# A nanobody against a CopG family ribbon-helix-helix protein

The target, a CopG family ribbon-helix-helix protein from Bacillota, or possibly one domain of it: MATTNITVRLEDFLLDQVDDYCKKNEITRSDLIRNSLLEKLKEPDILQVSEADIKSKIEKSYKLLDINFETQKFIVAKGVRSISFSYELQDNNKQLVIRDSIGRIVQIISML

The starting binder, a nanobody of 123 residues: QLQLQESGPGLVKPSETLSLTCTVSGGSISTRGYFWGWIRQPPGKGLEWIGHIFNTRITVYNPSLENRVTISVDTSKNQFSLKLSSVTAADTAVYYCARRYVSPDYPPSPIYRGQGTLVTVSS

Folding the sequences together gives this model.
């Protein structure tokens, strides 16, 4: 596999921390840098989210009347009115995006 | 065929509690997806929602009335009721019980209501 050398400048205090870490963990500077870059560039795992998780998050923000998980729509009470919203999981299921009936985002809820 | 029938006293004294019952026939109040509630119309004015109950469990009240209103259900009698406390002359109105279907997937249905009953608040 072809490799290419690169050079970066680090502040002395950061390099000291790198060297301390490498000594403690018995790895080289190159190993630490390579592994850290591989971890950062790794495709993130998709969060496992159940229908119960979605309902629970919605119920924290809304007086939920009913939800249809197949159409991804729900209806809430606001005073004597009922209001329909839709939801969609985004960012590998880490965000629950709530939209109004004309498609405008009204809330984004963290699933984490 | 569904019928909604209001019943209760037509005259209530100021400061007392207005109490009405809606008897449902030709359908069940336990059917999923329905609001069951109360609307009133003061003389010469428009209709005003008082509140409703959804799926016999979730109560929703008009914020202007919520500290005086209780809506309850008796599923064994297929009835729901209204109690409005501390009435004044401003509560004189025709009171209607009503049903509406709601769903996350469809627009709300038209309101289906009874014939109404006049309640007068007077000394």
């Amino acid at each position: 596999m072809a490799t290419t050398n690169i050079t970066v400048r680090l502040e002395d205090f950061l390099l000291d921390q790198v060297d301390d870490y490498c000594k403690k963990n018995e790895i080289t500077r190159s190993d630490l840098i390579r592994n850290s870059l591989l971890e950062k560039l790794k495709e993130p795992d998709i969060l496992q989210v159940s229908e119960a998780d979605i309902k629970s998050k919605i119920e924290k923000s809304y007086k939920l009347l009913d939800i249809n998980f197949e159409t991804q729509k729900f209806i809430v009470a606001k005073g004597v009115r009922s209001i329909s919203f839709s939801y969609e999981l985004q960012d590998n299921n880490k965000q629950l995006v709530i939209r109004d009936s004309i498609g405008r985002i009204v809330q984004i809820i963290s699933m984490l | 065929q569904l019928q909604l029938q209001e019943s209760g006293p037509g005259l209530v004294k100021p400061s007392e509690t207005l109490s009405l019952t809606c008897t449902v026939s030709g359908g069940s109040i336990s059917t999923r997806g329905y609001f069951w509630g109360w609307i009133r119309q003061p003389p010469g004015k428009g209709l005003e929602w008082i509140g409703h109950i959804f799926n016999t469990r979730i109560t929703v009240y008009n914020p202007s009335l919520e500290n005086r209103v209780t809506i309850s259900v008796d599923t064994s009698k297929n009835q729901f009721s209204l109690k409005l406390s501390s009435v004044t002359a401003a509560d004189t109105a025709v009171y209607y019980c009503a049903r509406r279907y709601v769903s996350p997937d469809y627009p709300p249905s038209p309101i289906y209501r009874g014939q109404g009953t006049l309640v007068t608040v007077s000394s």

The site lies on target strands and loops between Lys63 and Ser84. At the start, the binder's CDR2 loop rests on the target's Leu65, Ala77, Gly79 and Val80. CDR3 meets the stretch from Asp66 to Ile75, and CDR1 forms a salt bridge with Asp66. Numbering is sequential along each chain and follows no antibody scheme.

All structures and effects here come from prediction, and none is measured. Each mutant is built on the best design so far and compared with it.

## CDR2 and CDR3 across the site

Could changing binder Val60 to Ile and Asp105 to Gln weaken the interaction with the target?

Yes, it is predicted to. Val60 lies against the target's Ala77 and Gly79, while Asp105 hydrogen-bonds to its Asn68 and Thr71. Both replacements are larger, and Gln also removes a charge. The mutant cannot be placed reliably on the target, and neither mutation can be singled out.

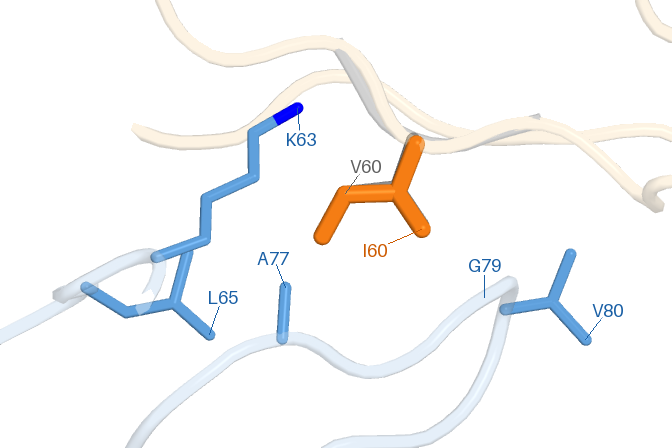
Val60 to Ile, overlaid on the earlier pose, with the old side chain gray, the new one orange and target residues, including Ala77 and Gly79, blue. Only one of the repeated predictions is pictured each time, with dashes for its possible hydrogen bonds; the text counts only contacts that most of the models share.

What would you expect from changing binder Pro104 to Val?

Expect weaker binding. The proline nestles against the target's Asp66, Lys73, Phe74 and Ile75, and its backbone hydrogen-bonds to Ser84. No dependable pose emerges with Val. It is similar in size and also nonpolar, so the missing ingredient may be the ring that restrains the backbone.

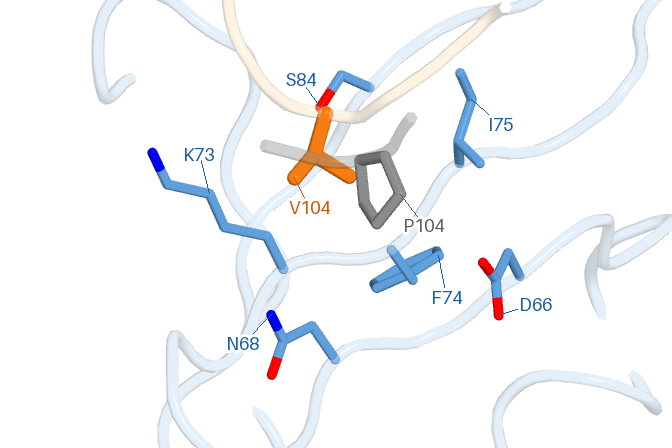
Pro104 to Val, overlaid on the earlier pose near target Lys73, Phe74 and Ile75.

Where does binder His52 to Tyr belong: stronger binder, weaker binder or no change?

Stronger binder, by a large predicted margin, and it becomes the best design so far. His touches the target's Val80 and hydrogen-bonds to its backbone, whereas Tyr keeps only the packing. Binder Phe35 also loses contact with target Leu65, and binder Pro104 loses its bond to Ser84. These losses do not explain the gain, though the larger ring may cover the nonpolar valine better.

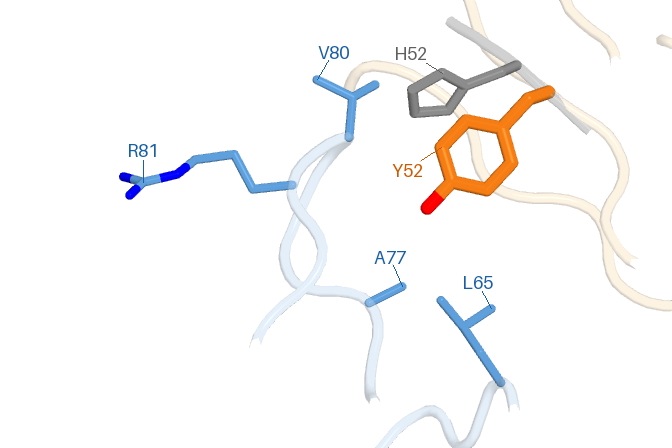
His52 to Tyr, with target Leu65, Ala77, Val80 and Arg81.

Is changing Ile58 to Leu and Asp105 to Ser likely to make the binder stickier toward the target?

No, it is predicted to be far less sticky. Ile58 leans on the target's Leu65, and Leu would offer the same bulk with different branching. Ser may be too short to replace Asp's bonds to target Asn68 and Thr71. Without a trustworthy model of the mutant complex, both explanations remain guesses.

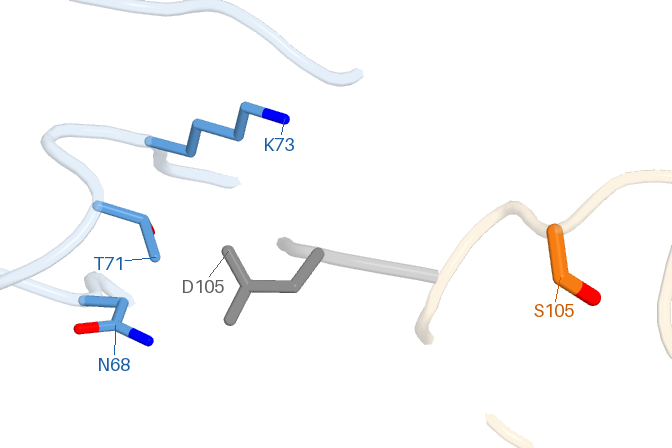
Asp105 to Ser, overlaid on the earlier pose near target Asn68, Thr71 and Lys73.

In which direction does changing binder Tyr52 to Arg and Val102 to Thr push binding?

Sharply downward, in the prediction. Tyr52 covers the target's Val80, and Val102 its Ile75. The new contacts are uncertain, but each mutation brings a charged or polar group toward a nonpolar partner, which plausibly offers little in return for the water that group must shed.

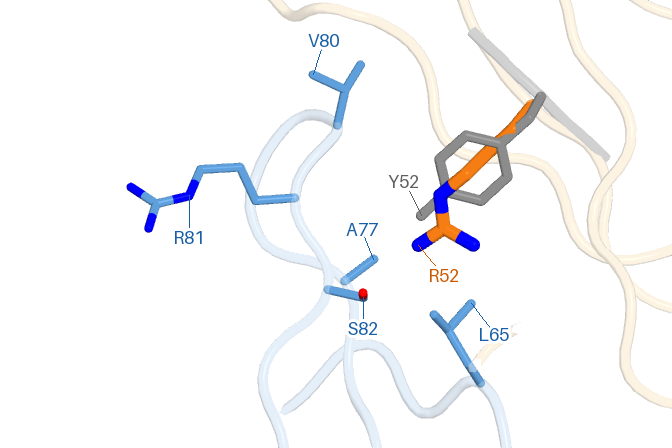
Tyr52 to Arg, overlaid on the earlier pose near target Val80, Arg81 and Ser82.

## CDR3 and the stretch from Asp66 to Ile75

Could changing binder Val102 to Phe and Asp105 to Leu weaken the interaction?

Yes, the predicted weakening is large. Phe may be too bulky for the place Val occupies beside the target's Ile75, and a Leu side chain cannot hydrogen-bond to its Asn68 or Thr71. The modelled pose is too uncertain to confirm either idea.

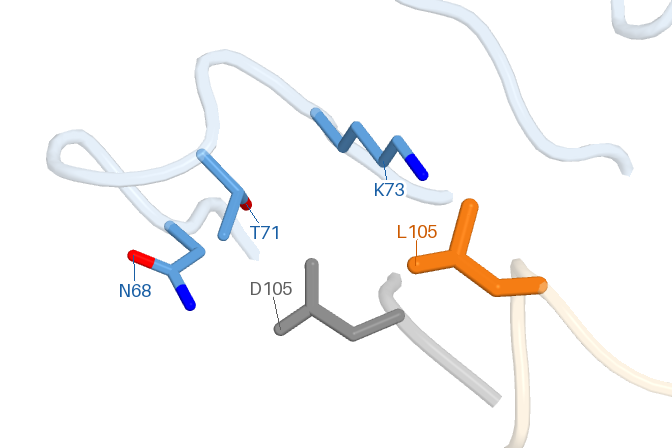
Asp105 to Leu, overlaid on the earlier pose near target Asn68, Thr71 and Lys73.

What would you expect if binder Pro104 were changed to Ile and Asp105 to Tyr?

Expect much weaker binding. In the best design so far, Pro104 touches the target's Asp66, Ile67 and Lys73 through Ile75, while Asp105 bonds to Asn68 and Thr71. Two larger neighbours could distort this part of the loop, although the prediction leaves their placement unresolved.

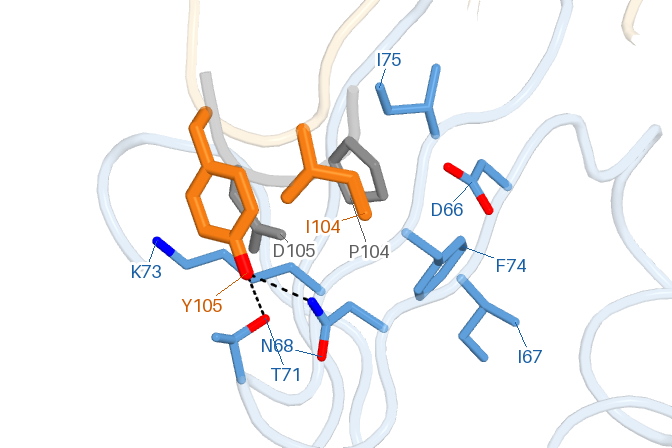
Pro104 to Ile and Asp105 to Tyr, with target residues including Asn68, Thr71 and Phe74.

Which bin fits binder Tyr61 to Phe together with Pro104 to Met: stronger, weaker or no change?

Weaker, by a wide computed margin. Tyr61 only grazes the target's Gly79 and Val80, and Phe still grazes Val80. Met keeps the proline's partners and adds target Asn68, but binder Asp105 loses contact with Asn68 and its hydrogen bond to Thr71.

Asp105 gains a salt bridge to target Lys73, and binder Phe35 now touches Leu65 and Ser82, yet these do not compensate. Met may be displacing its neighbour, though the two mutations are not tested separately.

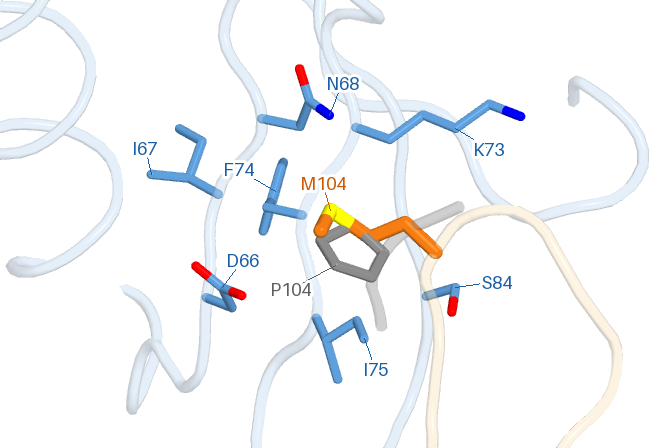
Pro104 to Met, with target residues including Asn68, Lys73 and Ile75.

Is Pro104 to Phe likely to make the binder stickier?

No, the prediction is far less sticky, with no convincing bound arrangement. Proline fits against the target strands that carry Ile67 and Phe74. Since both the small Val and the large Phe fare worse on their own, proline's shape probably matters more here than nonpolar area.

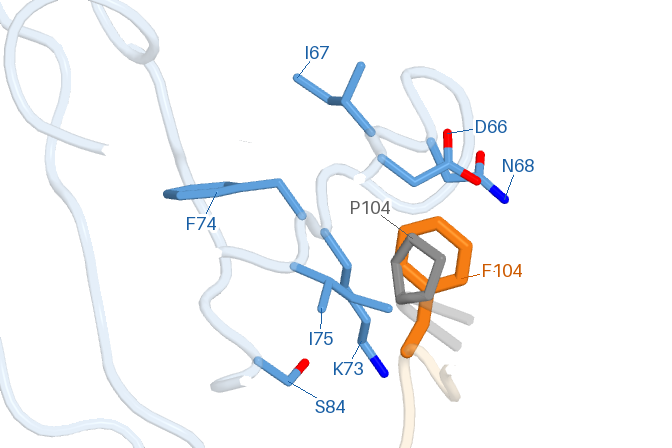
Pro104 to Phe, with target residues including Ile67, Phe74 and Ile75.

## Around Asp66, Ile75 and the rim

In which direction does changing binder Phe54 to Tyr and Ser109 to Gly push binding?

Upward, according to the prediction, and both mutations are carried forward. Phe54 rests on the target's Leu65 and Asp66. Tyr keeps those contacts, reaches Ile75 and hydrogen-bonds to Asp66, presumably through its hydroxyl. Binder position 109 has no consistent target contact before or after. Tyr offers the more visible explanation, but Gly could contribute by letting CDR3 bend differently.

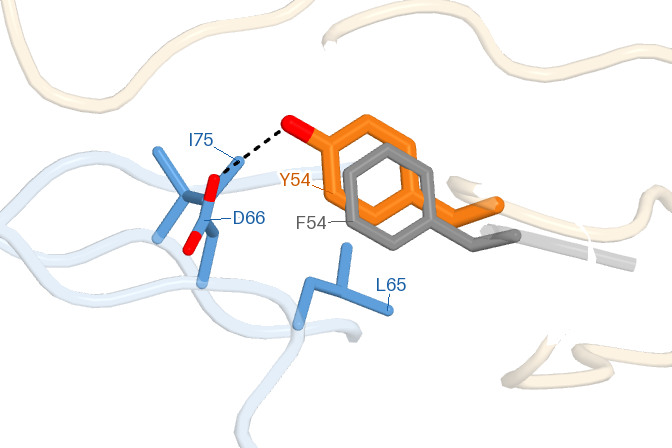
Phe54 to Tyr, with target Leu65, Asp66 and Ile75.

Could changing binder Phe35 to Leu and Ser103 to Thr weaken the interaction?

Unlikely; the pair is predicted to strengthen it, and both join the best design so far. Neither Phe nor Leu at 35 holds a lasting contact with the target, and Thr103 merely brushes the target's Ile75, as Ser does. The contacts do not explain this gain or show which mutation supplies it.

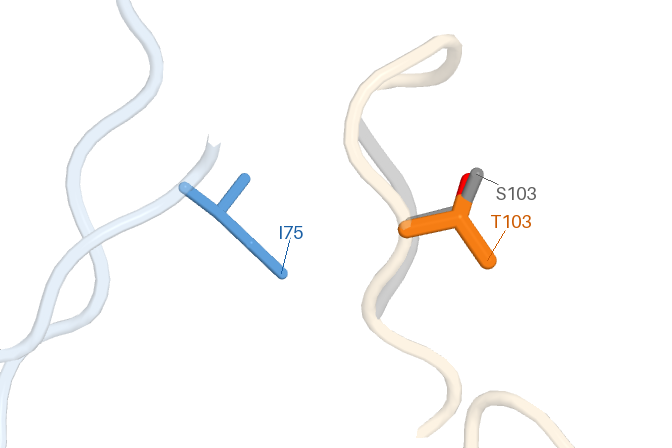
Ser103 to Thr, beside target Ile75.

What would you expect from changing both binder Pro104 and Asp105 to Tyr?

Expect a steep drop in binding. The pair replaces the compact proline against the target's strands and the short acid that bonds to its Asn68 and Thr71. No reliable pose is found, but two large rings seem poorly suited to so close a fit.

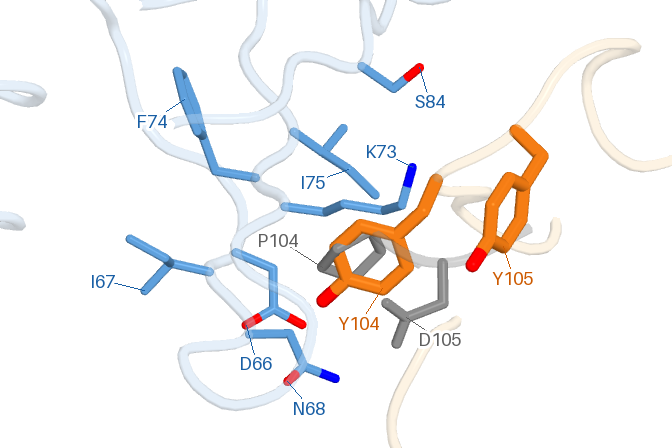
Pro104 to Tyr and Asp105 to Tyr, with target residues including Asn68, Thr71 and Ile75.

How would you sort binder Pro108 to Glu: stronger, weaker or no change?

Essentially no change is predicted, so Pro stays. It only skims the target's Ser82, and Glu finds no regular partner. Elsewhere, binder Pro104 and Pro107 gain contacts with target Ser84, binder Asp105 loses its packing against Asn68, and binder Arg57 approaches the like-charged Lys55 of the target. These shifts may cancel out, or simply matter little.

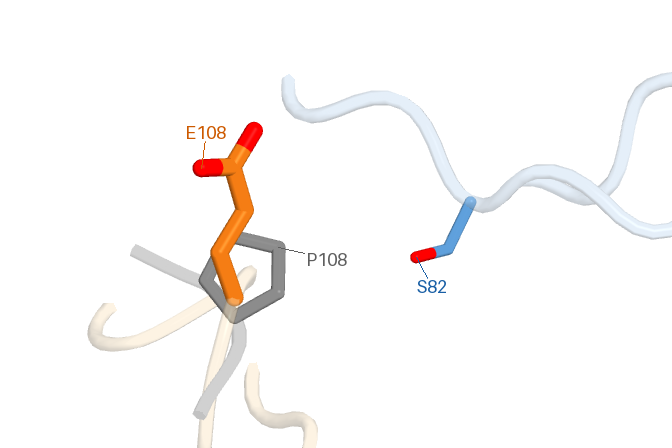
Pro108 to Glu, beside target Ser82.

## CDR1 and CDR2

Is Arg32 to Tyr likely to make the binder stickier?

No, predicted binding is about the same, and Arg is kept. Its salt bridge with the target's Asp66 gives way to a hydrogen bond from Tyr. This suggests that a neutral donor can serve that acid about as well as a positive charge.

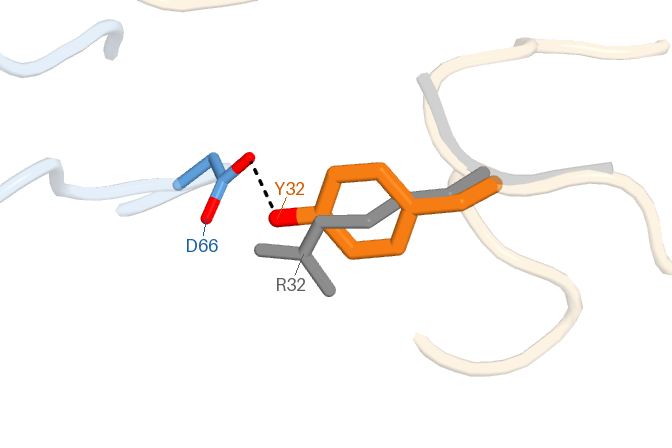
Arg32 to Tyr, beside target Asp66.

In which direction does binder Tyr52 to Val push binding?

Far downward, as modelled. Tyr lies against the target's Val80, whereas the shorter Val makes no stable contact, and binder Pro63 also loses touch with target Gly79. Being nonpolar is apparently not enough at 52, where the side chain also needs reach.

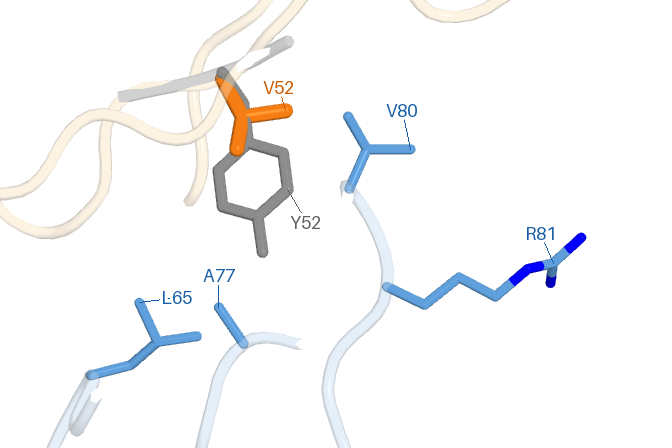
Tyr52 to Val, with target Leu65, Ala77, Val80 and Arg81.

Could binder Thr59 to Gln weaken the interaction?

Unlikely; it is expected to stay similar, and Thr remains. Both residues hydrogen-bond to the target's Lys63 through their own backbone, which probably explains why swapping the side chain matters so little.

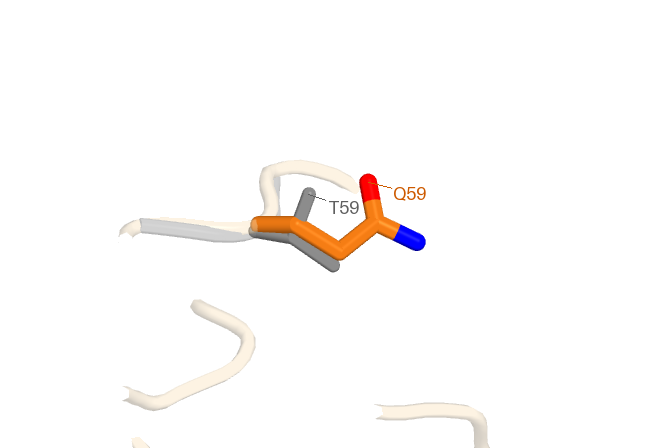
Thr59 to Gln, with no target residue close enough to be drawn.

## The whole interface

The best design overall carries Phe35 to Leu, His52 to Tyr, Phe54 to Tyr, Ser103 to Thr and Ser109 to Gly. It is predicted to bind far better than the start, with moderate confidence in the modelled interface.

Its sequence: QLQLQESGPGLVKPSETLSLTCTVSGGSISTRGYLWGWIRQPPGKGLEWIGYIYNTRITVYNPSLENRVTISVDTSKNQFSLKLSSVTAADTAVYYCARRYVTPDYPPGPIYRGQGTLVTVSS

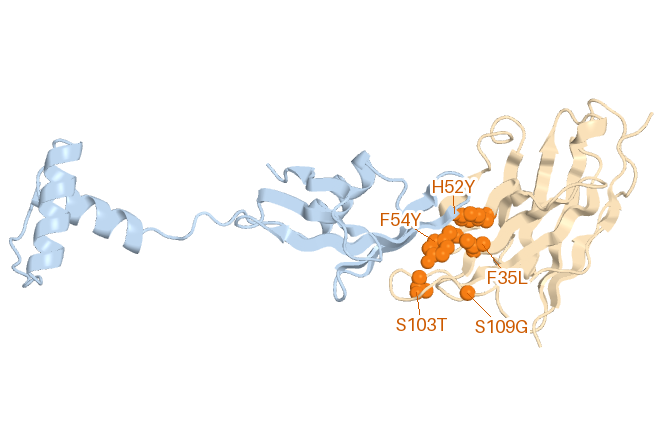
The whole final complex, with the target pale blue, the binder pale orange and side chains that differ from the start as orange spheres.

What does this target want from a binder?

The predictions favor aromatic and nonpolar cover for the target's Leu65, Ile75 and Val80. The clearest case is binder Tyr52, which shares Val80 with Trp49 and far outperforms both His and Val. Binder Tyr54 spans target Leu65, Asp66 and Ile75, though its benefit is seen only alongside Gly109, and its hydrogen bond is absent from the final model. Binder Ile58, Val60 and Val102 add compact nonpolar contacts.

In CDR3, the predictions favor Pro at 104 against the target's strands and Asp at 105 to bond with its Asn68 and Thr71. The evidence for proline is direct. Every mutant lacking Asp105 also fares worse, but each carries a second mutation. There is more freedom at binder positions 32, 59 and 108, where the replacements tried make little difference.

The changes to avoid, on these predictions, are shortening Tyr52 and replacing Pro104. Less certainly, they include putting a charge against the target's Val80, making binder position 102 polar or bulky, and giving up the hydrogen bonds of Asp105.